Interviewer: What chemical problem does this site on UbiT, a ubiquinone biosynthesis accessory factor from Burkholderiales, pose?

Designer: It mixes greasy helical surfaces and exposed aromatic rings with strands, loops and several arginines. A binder has to cover the nonpolar parts while leaving polar groups with partners or water.

Interviewer: The target sequence is: MNASPYRLPAPVRHVLSRLPGRPGAWLFAAGLNAGLKPHLDDDSRAQLLRKRLRLAVLDAGVTFDVAWNGRSFAAVTSKTAPDVVIGATLYDLGLLATRREDPDTLFFSRRLVMEGDTELGLLIKNTLDAIDR

The starting minibinder, 82 residues long, is: DDDFEYEEFNPDDEDDLRELIAYILIVFSFLILIARKVGDPEMAEMVEKKKKKLMEEHPEYAEEFEEYMKDVEKKIEEAENN

Predicted structure:
Amino acid sequence: MNASPYRLPAPVRHVLSRLPGRPGAWLFAAGLNAGLKPHLDDDSRAQLLRKRLRLAVLDAGVTFDVAWNGRSFAAVTSKTAPDVVIGATLYDLGLLATRREDPDTLFFSRRLVMEGDTELGLLIKNTLDAIDR
Amino acid sequence: DDDFEYEEFNPDDEDDLRELIAYILIVFSFLILIARKVGDPEMAEMVEKKKKKLMEEHPEYAEEFEEYMKDVEKKIEEAENN
């Protein structure tokens, strides 16, 4: 692997892309329920209701969808584009999960990207920043 | 919106639990590899400890993980040969 941590070797990417999507979406939902959900106020929860968030694991080429069901984030399947896409490499997700980096640093360096509904994206980003404190 | 279906994890369903544990072990294995490649041995050691603990807590799934990794390694070899 040359100088980029952004891209997994091709054989690894092929394996990851063929794994079932359900457990990855469950993990994404579990992570948000553990880390984001406790910091959502009632207005934020109302804005999130039935909105679909997609995690794109950029170096693996896989995606996982979740939605706020009124009580928690839950894994979903859908035929349409999500409201927001959050992109990161597997390593950077590991840094976030272990609290060894914060989202602002990764956004500043363009390692954590967010696309889609601008207001929803800002809500998520600001809530994630609160977790790092 | 109206065109999505919830697929919630059921911790009382042995098939769901098995699938999730195997998935986590695979992800841990790849994260360890990547952490070492990028020069973060602290993360690699942390994840190795978690992986070992998970395998010890679920010895029946550890065997299933080993079988799955054989299949995964075979697919990696096939991809490299094509």

What kind of evidence do we have?

Designer: All structures and binding changes here are computed, with no measurement to confirm them. Each mutant is built on the current lead and compared with it.

Interviewer: Binder Y6 lies against target A67, N69, A74 and V76, while binder A35 grazes target Y91. Do Y6F and A35E favour or disfavour binding?

Designer: They are predicted to disfavour it. F6 keeps the same partners and E35 meets target Y91, but binder D40 loses its hydrogen bond to that tyrosine. The cost could be the missing hydroxyl or a carboxylate placed in nonpolar surroundings.

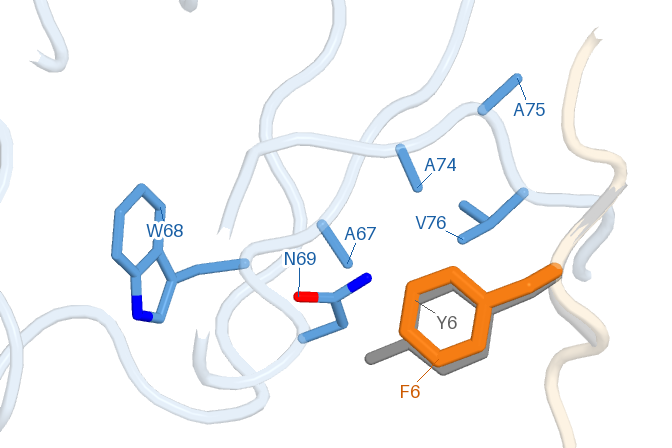
Y6F near target A67, N69, A74 and V76, with the old side chain gray, the new one orange and target residues blue. Each close-up shows one of several predicted models, with close polar atoms joined by dashes; the text goes by what most predictions agree on, which may be fewer bonds.

Interviewer: Binder L20 touches target P23, W26 and L27, and binder M43 touches target Y91, G94 and L95. With L20F and M43L, should we expect improvement?

Designer: Yes, improvement is expected, and this mutant becomes the current lead. F20, in the first helix, rests on target W26 and L27; L43, in the second, meets target Y91 and T98. A phenyl ring plausibly suits the broad tryptophan face, though this pair alone cannot assign credit.

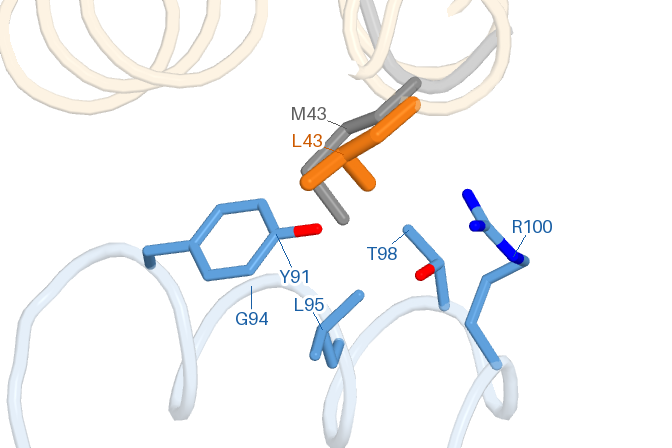
M43L beside target Y91, G94, L95 and T98.

Interviewer: Binder D3 hydrogen-bonds through its backbone to target S78, and binder L43 sits on target Y91 and T98. What do D3N and the reversal L43M do to affinity?

Designer: They leave predicted affinity about unchanged. N3 only brushes target S78, and methionine recovers its earlier partners. That suggests F20 supplies the preceding gain. The current lead keeps L43.

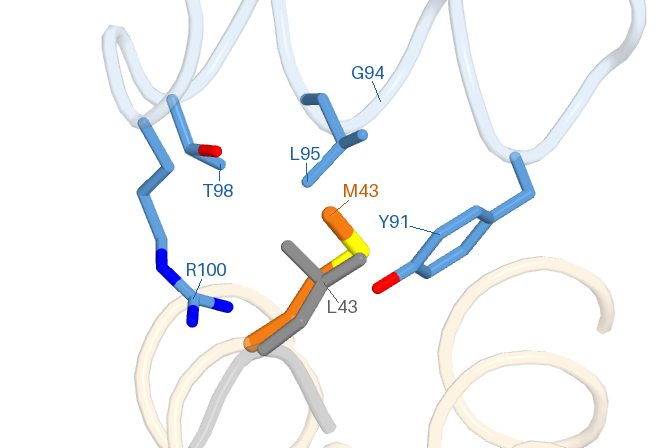
L43M beside target Y91, G94, L95 and T98.

Interviewer: Binder F9 leans on target W26, and binder V38 on target Y91. Do F9Y and V38M favour binding?

Designer: They make no real difference in the model, so neither is kept. Both new residues retain those partners. Position 9 stays aromatic and position 38 nonpolar, which probably preserves the fit.

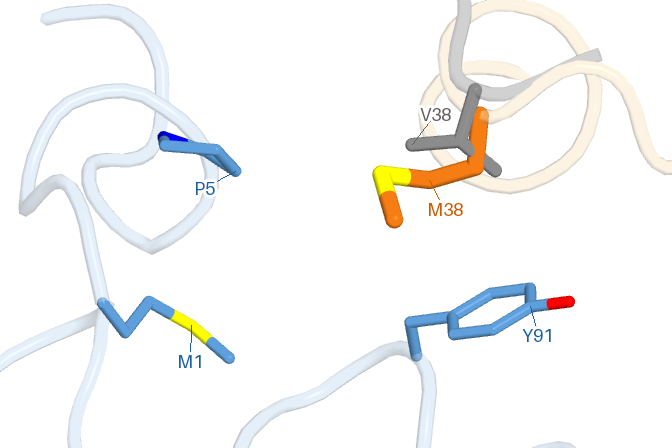
V38M with target M1, P5 and Y91.

Interviewer: Binder E42 skims target R100, next to binder L43 on target Y91 and T98. Should E42Q with L43A improve things?

Designer: No, expect a decline. Q42 stays marginal, A43 contacts target R100 instead, and binder D40 lets go of target Y91. Alanine may be too small to fill this patch, although the lost negative charge could also matter.

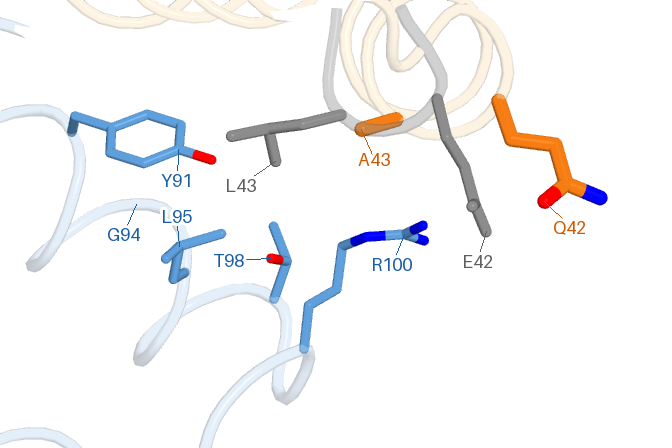
L43A and E42Q near target Y91, T98 and R100.

Interviewer: Binder E8 hydrogen-bonds to target N69 and touches A74. Binder Y23 nestles among target L19, P23, G24, L27 and F64. What do E8F and Y23K do to affinity?

Designer: They lower predicted affinity. F8 loses the hydrogen bond, and K23 retains only target P23 and G24. A flexible, charged chain is probably a poor substitute for a ring in this greasy hollow, but either mutation may contribute.

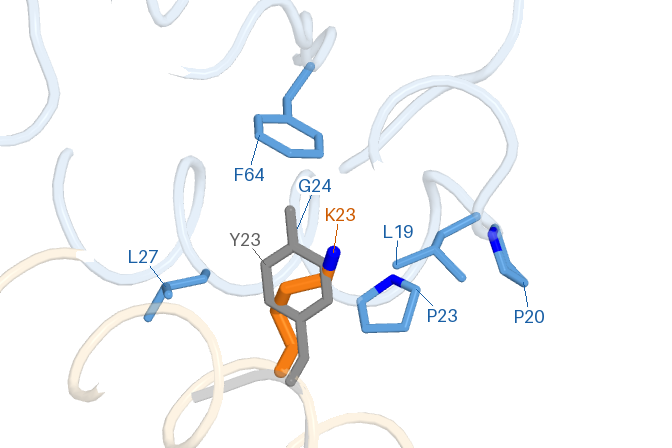
Y23K among target L19, P23, G24, L27 and F64.

Interviewer: Binder Y6 covers target A67, N69, A74 and V76, sharing N69 and A74 with binder E8. Do Y6L and E8M favour or disfavour binding?

Designer: They disfavour it, by prediction. Both replacements make only glancing contact, and the hydrogen bond to target N69 disappears. Hydrophobic character alone seems insufficient for this binder loop; shape and polar groups probably count too.

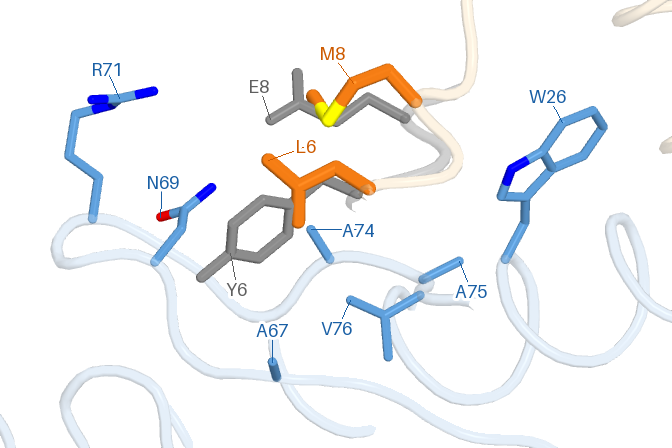
Y6L and E8M near target A67, N69, A74 and V76.

Interviewer: Binder D1 hardly reaches target R50, while binder V38 rests on target Y91. Would D1R and V38D make a better binder?

Designer: No, expect no meaningful change. R1 makes a backbone hydrogen bond to target R50, and D38 largely withdraws from target Y91. Both positions may be exposed enough to tolerate a different charge.

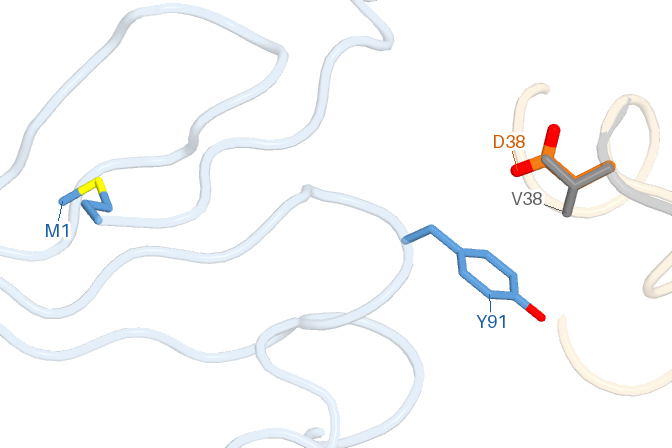
V38D with target M1 and Y91.

Interviewer: Binder F4 contacts target R50, R52, A67, V76 and S78. Binder E7 forms a salt bridge with target R22 and hydrogen bonds with target T77, W26 and A75. How do F4Y and E7L affect affinity?

Designer: Computed affinity stays about level. Y4 keeps most of the packing. L7 gives up the salt bridge and the bond to target T77, but keeps its backbone bonds to target W26 and A75, which may matter more than its charge.

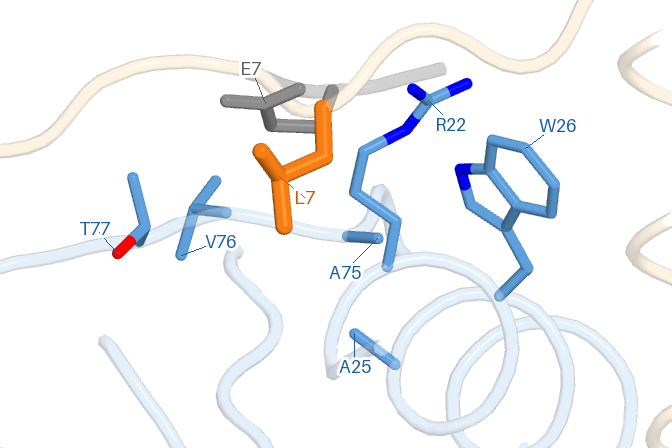
E7L beside target R22, W26, A75 and T77.

Interviewer: Take binder F4 again, on that patch around target A67 and V76, and binder L43, on target Y91 and T98. Do F4M and L43I favour binding?

Designer: They are predicted neither to favour nor to disfavour it. M4 keeps every partner except target S78, while I43 shifts to target L95 and R100. Both sites appear to accept bulky nonpolar side chains of differing shape.

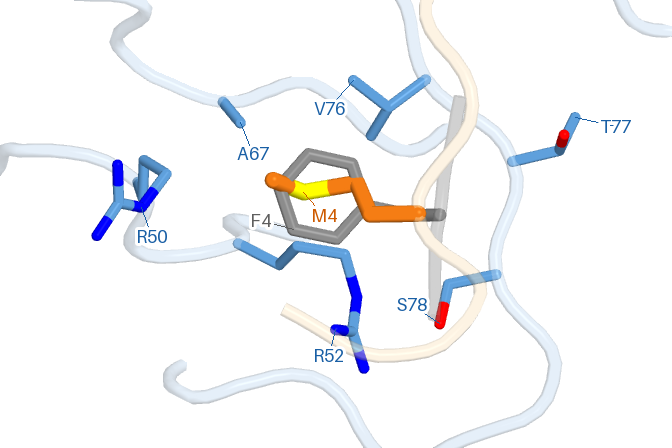
F4M against target R50, R52, A67 and V76.

Interviewer: Binder D3 has its backbone bond to target S78, and binder Y68, in the third helix, grazes target V15. Should D3E and Y68K help?

Designer: No, expect much the same binding. E3 keeps the bond, which needs no particular side chain, and K68 has no lasting target contact. Both look peripheral.

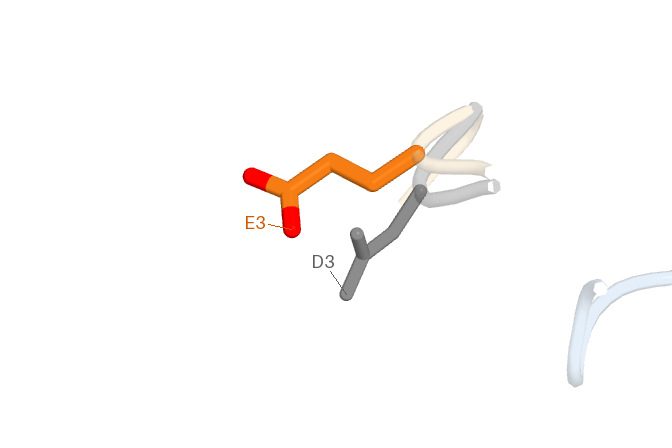
D3E, with no target residue close enough to be drawn.

Interviewer: Binder F9 and F20 both press on target W26, with F20 also reaching target L27. What do F9L and F20N do to affinity?

Designer: They lower it sharply in the prediction. L9 touches target R22 and W26, but N20 scarcely engages, and target W26 also loses contacts with binder E7 and D16. The likely cause is dismantling the aromatic cover around that tryptophan, though each mutation's share is unknown.

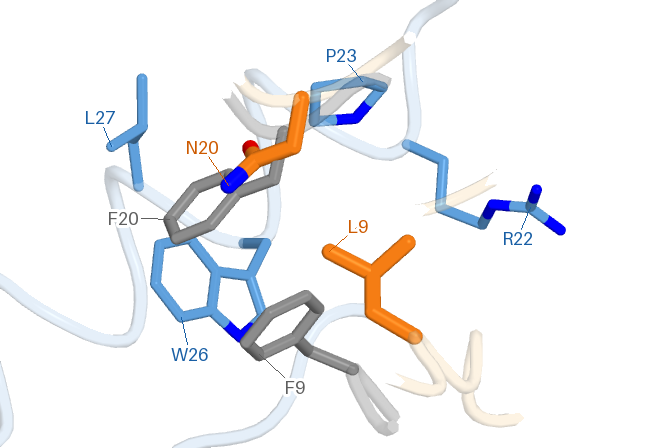
F20N and F9L around target R22, P23, W26 and L27.

Interviewer: Binder E7 engages target R22 and T77 through its side chain, whereas binder I32 has no stable target partner. Do E7A and I32V favour or disfavour binding?

Designer: Neither, according to the model. V32 stays off the interface, and A7 keeps the backbone bonds to target W26 and A75. As with leucine, the glutamate side chain seems dispensable.

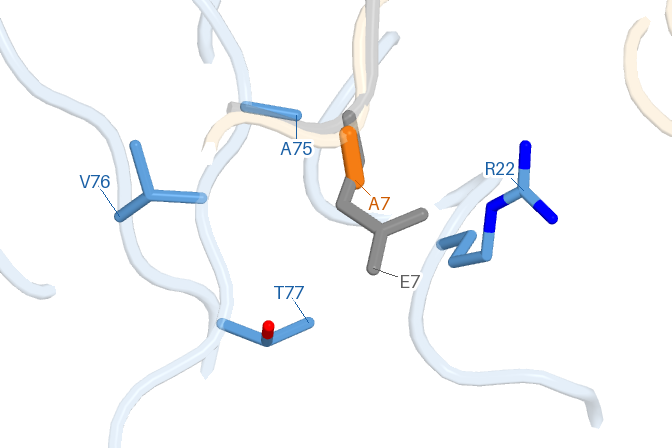
E7A beside target R22, A75, V76 and T77.

Interviewer: Binder E7 pairs with target R22, and binder Y23 fills the hollow lined by target L19, L27 and F64. Should we expect improvement from E7D and Y23W?

Designer: No, a decline is expected. D7 keeps the salt bridge but loses target T77. W23 gains a hydrogen bond to the backbone of target P20, yet both it and binder I24 lose target L27. Since position 7 tolerates other changes, I suspect the larger ring fits poorly.

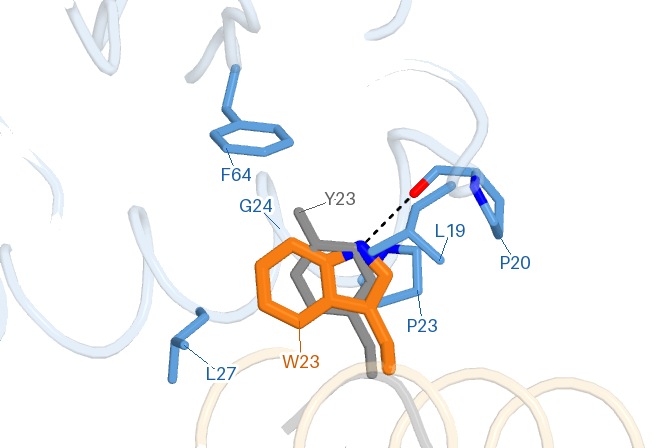
Y23W among target L19, P20, L27 and F64.

Interviewer: Binder Y6 spans target A67, N69, A74 and V76, while binder V47 makes no consistent contact. What happens to affinity with Y6Q and V47L?

Designer: Predicted affinity falls. Q6 holds only target V76, and L47 just brushes target T98. Glutamine can form hydrogen bonds, but presumably cannot replace the ring's flat packing surface.

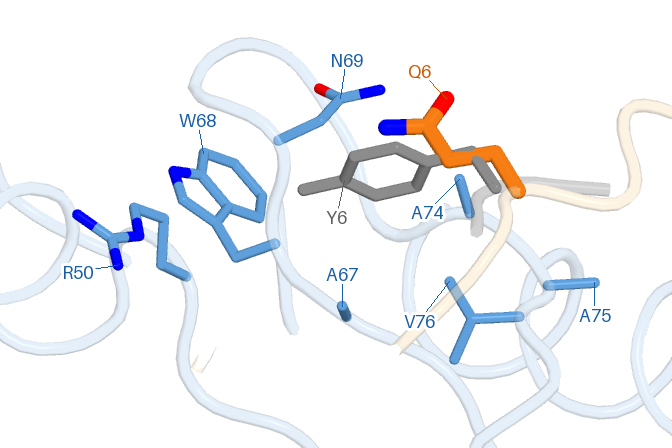
Y6Q near target A67, N69, A74 and V76.

Interviewer: Binder D16 forms a salt bridge with target R22 and touches W26. Binder A35 has only slight contact with target Y91. Do D16E and A35Y favour or disfavour binding?

Designer: They favour it in the prediction, and this mutant becomes the current lead. E16 keeps target W26 but drops the salt bridge. Y35 lies against target Y91 and G94 and hydrogen-bonds to the backbone of target Y91 and L95, while binder D40 loses its contacts. Filling space with a ring that also bonds may explain the gain, but neither mutation is tested alone.

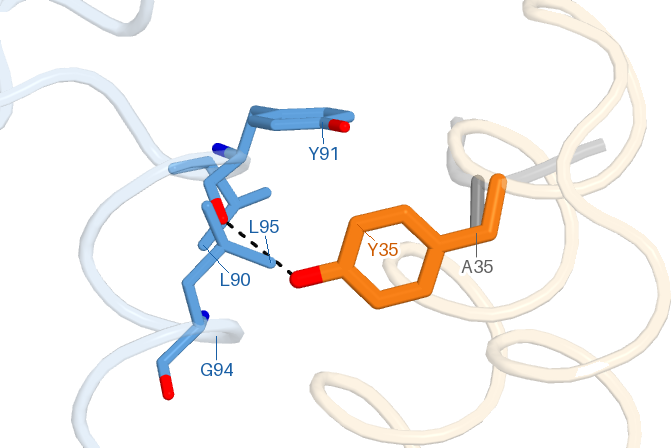
A35Y beside target L90, Y91, G94 and L95.

Interviewer: Binder Y6 now adds target W68 to its partners, hydrogen-bonding to its backbone. Binder K37 skims target R7. Would Y6G and K37R improve the binder?

Designer: No, expect weaker binding. G6 makes little contact, and binder F4 slips off target A67 and V76, although R37 hydrogen-bonds to the target's own Y6. Glycine probably both removes packing and loosens the loop.

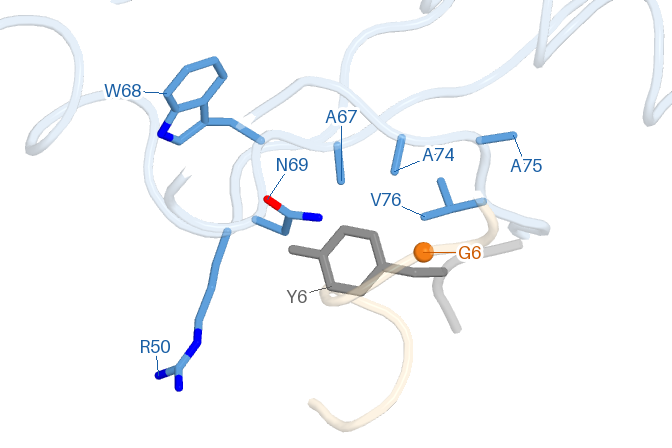
Y6G near target A67, W68, N69, A74 and V76.

Interviewer: Binder F9 sits on target W26, and binder K75 lightly touches target P11. Tell me what F9V and K75A do to affinity.

Designer: They lower modelled affinity. V9 still contacts target W26, and binder A75 settles against target P11, so the contacts offer no clear explanation. Valine may cover the tryptophan less well than a ring does.

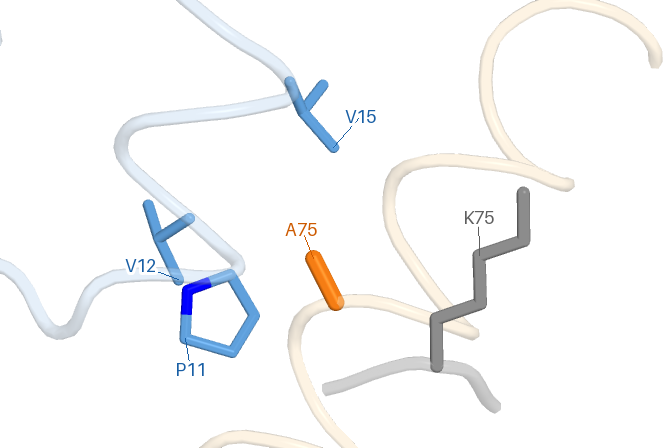
K75A near target P11, V12 and V15, with the old binder laid onto the new pose.

Interviewer: Binder E5 pairs backbone to backbone with target T77. Binder E19 forms a salt bridge with target R22 and touches P23. Do E5Y and E19R favour or disfavour binding?

Designer: They are predicted to disfavour it. Y5 keeps the backbone bond and adds packing on target T77, while R19 puts a positive charge beside target R22. Repulsion is the likelier cause, though the binder's third helix also loses contacts with target P11 and V15.

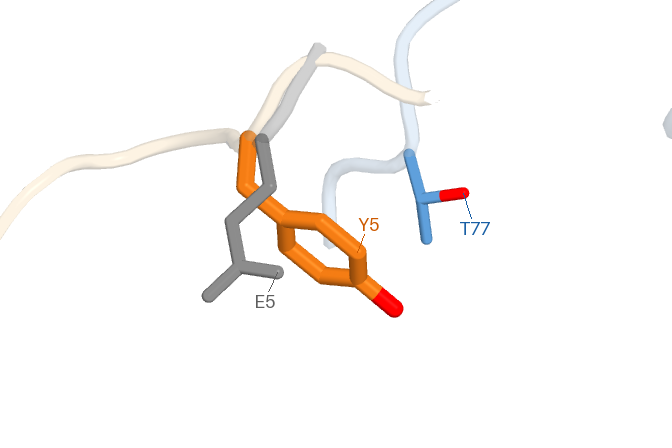
E5Y beside target T77.

Interviewer: Which design comes out best overall?

Designer: The one carrying L20F, M43L, D16E and A35Y. It is predicted to bind better than the start, with a confidently modelled interface. Its sequence is: DDDFEYEEFNPDDEDELREFIAYILIVFSFLILIYRKVGDPELAEMVEKKKKKLMEEHPEYAEEFEEYMKDVEKKIEEAENN

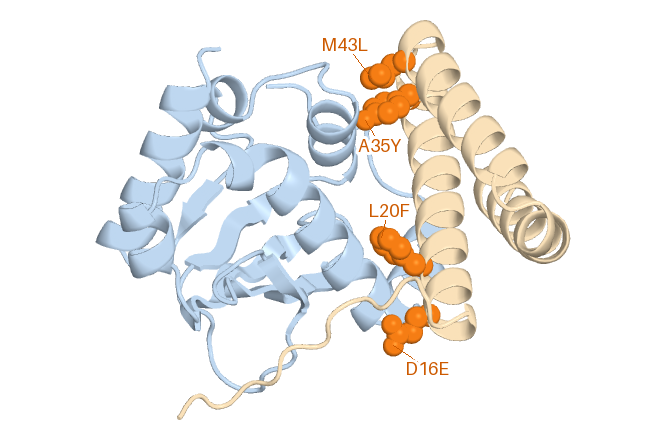
The whole final complex, with the target pale blue, the binder pale orange and side chains that differ from the start as orange spheres.

Interviewer: So what does this target want from a binder?

Designer: The predictions favour aromatic rings along the binder's first helix: F20 on target W26 and L27, Y23 between target L19 and L27, and Y35 against target Y91 and G94. In the leading loop, they favour tyrosine at 6, an aromatic ring at 9, and backbone hydrogen bonds from positions 5 and 7. They also favour an acid at binder position 19, facing target R22, and a sizeable nonpolar residue at 43. Binder F30 and I34 add greasy contacts, but are untested.

Binder positions 3, 4, 7 and 38 appear tolerant. Avoid shrinking the residues at 6, 9 or 43, a small polar residue at 20, lysine or tryptophan at 23, an acid at 35, and positive charge at 19. Because the mutations come in pairs, each of these preferences remains an inference.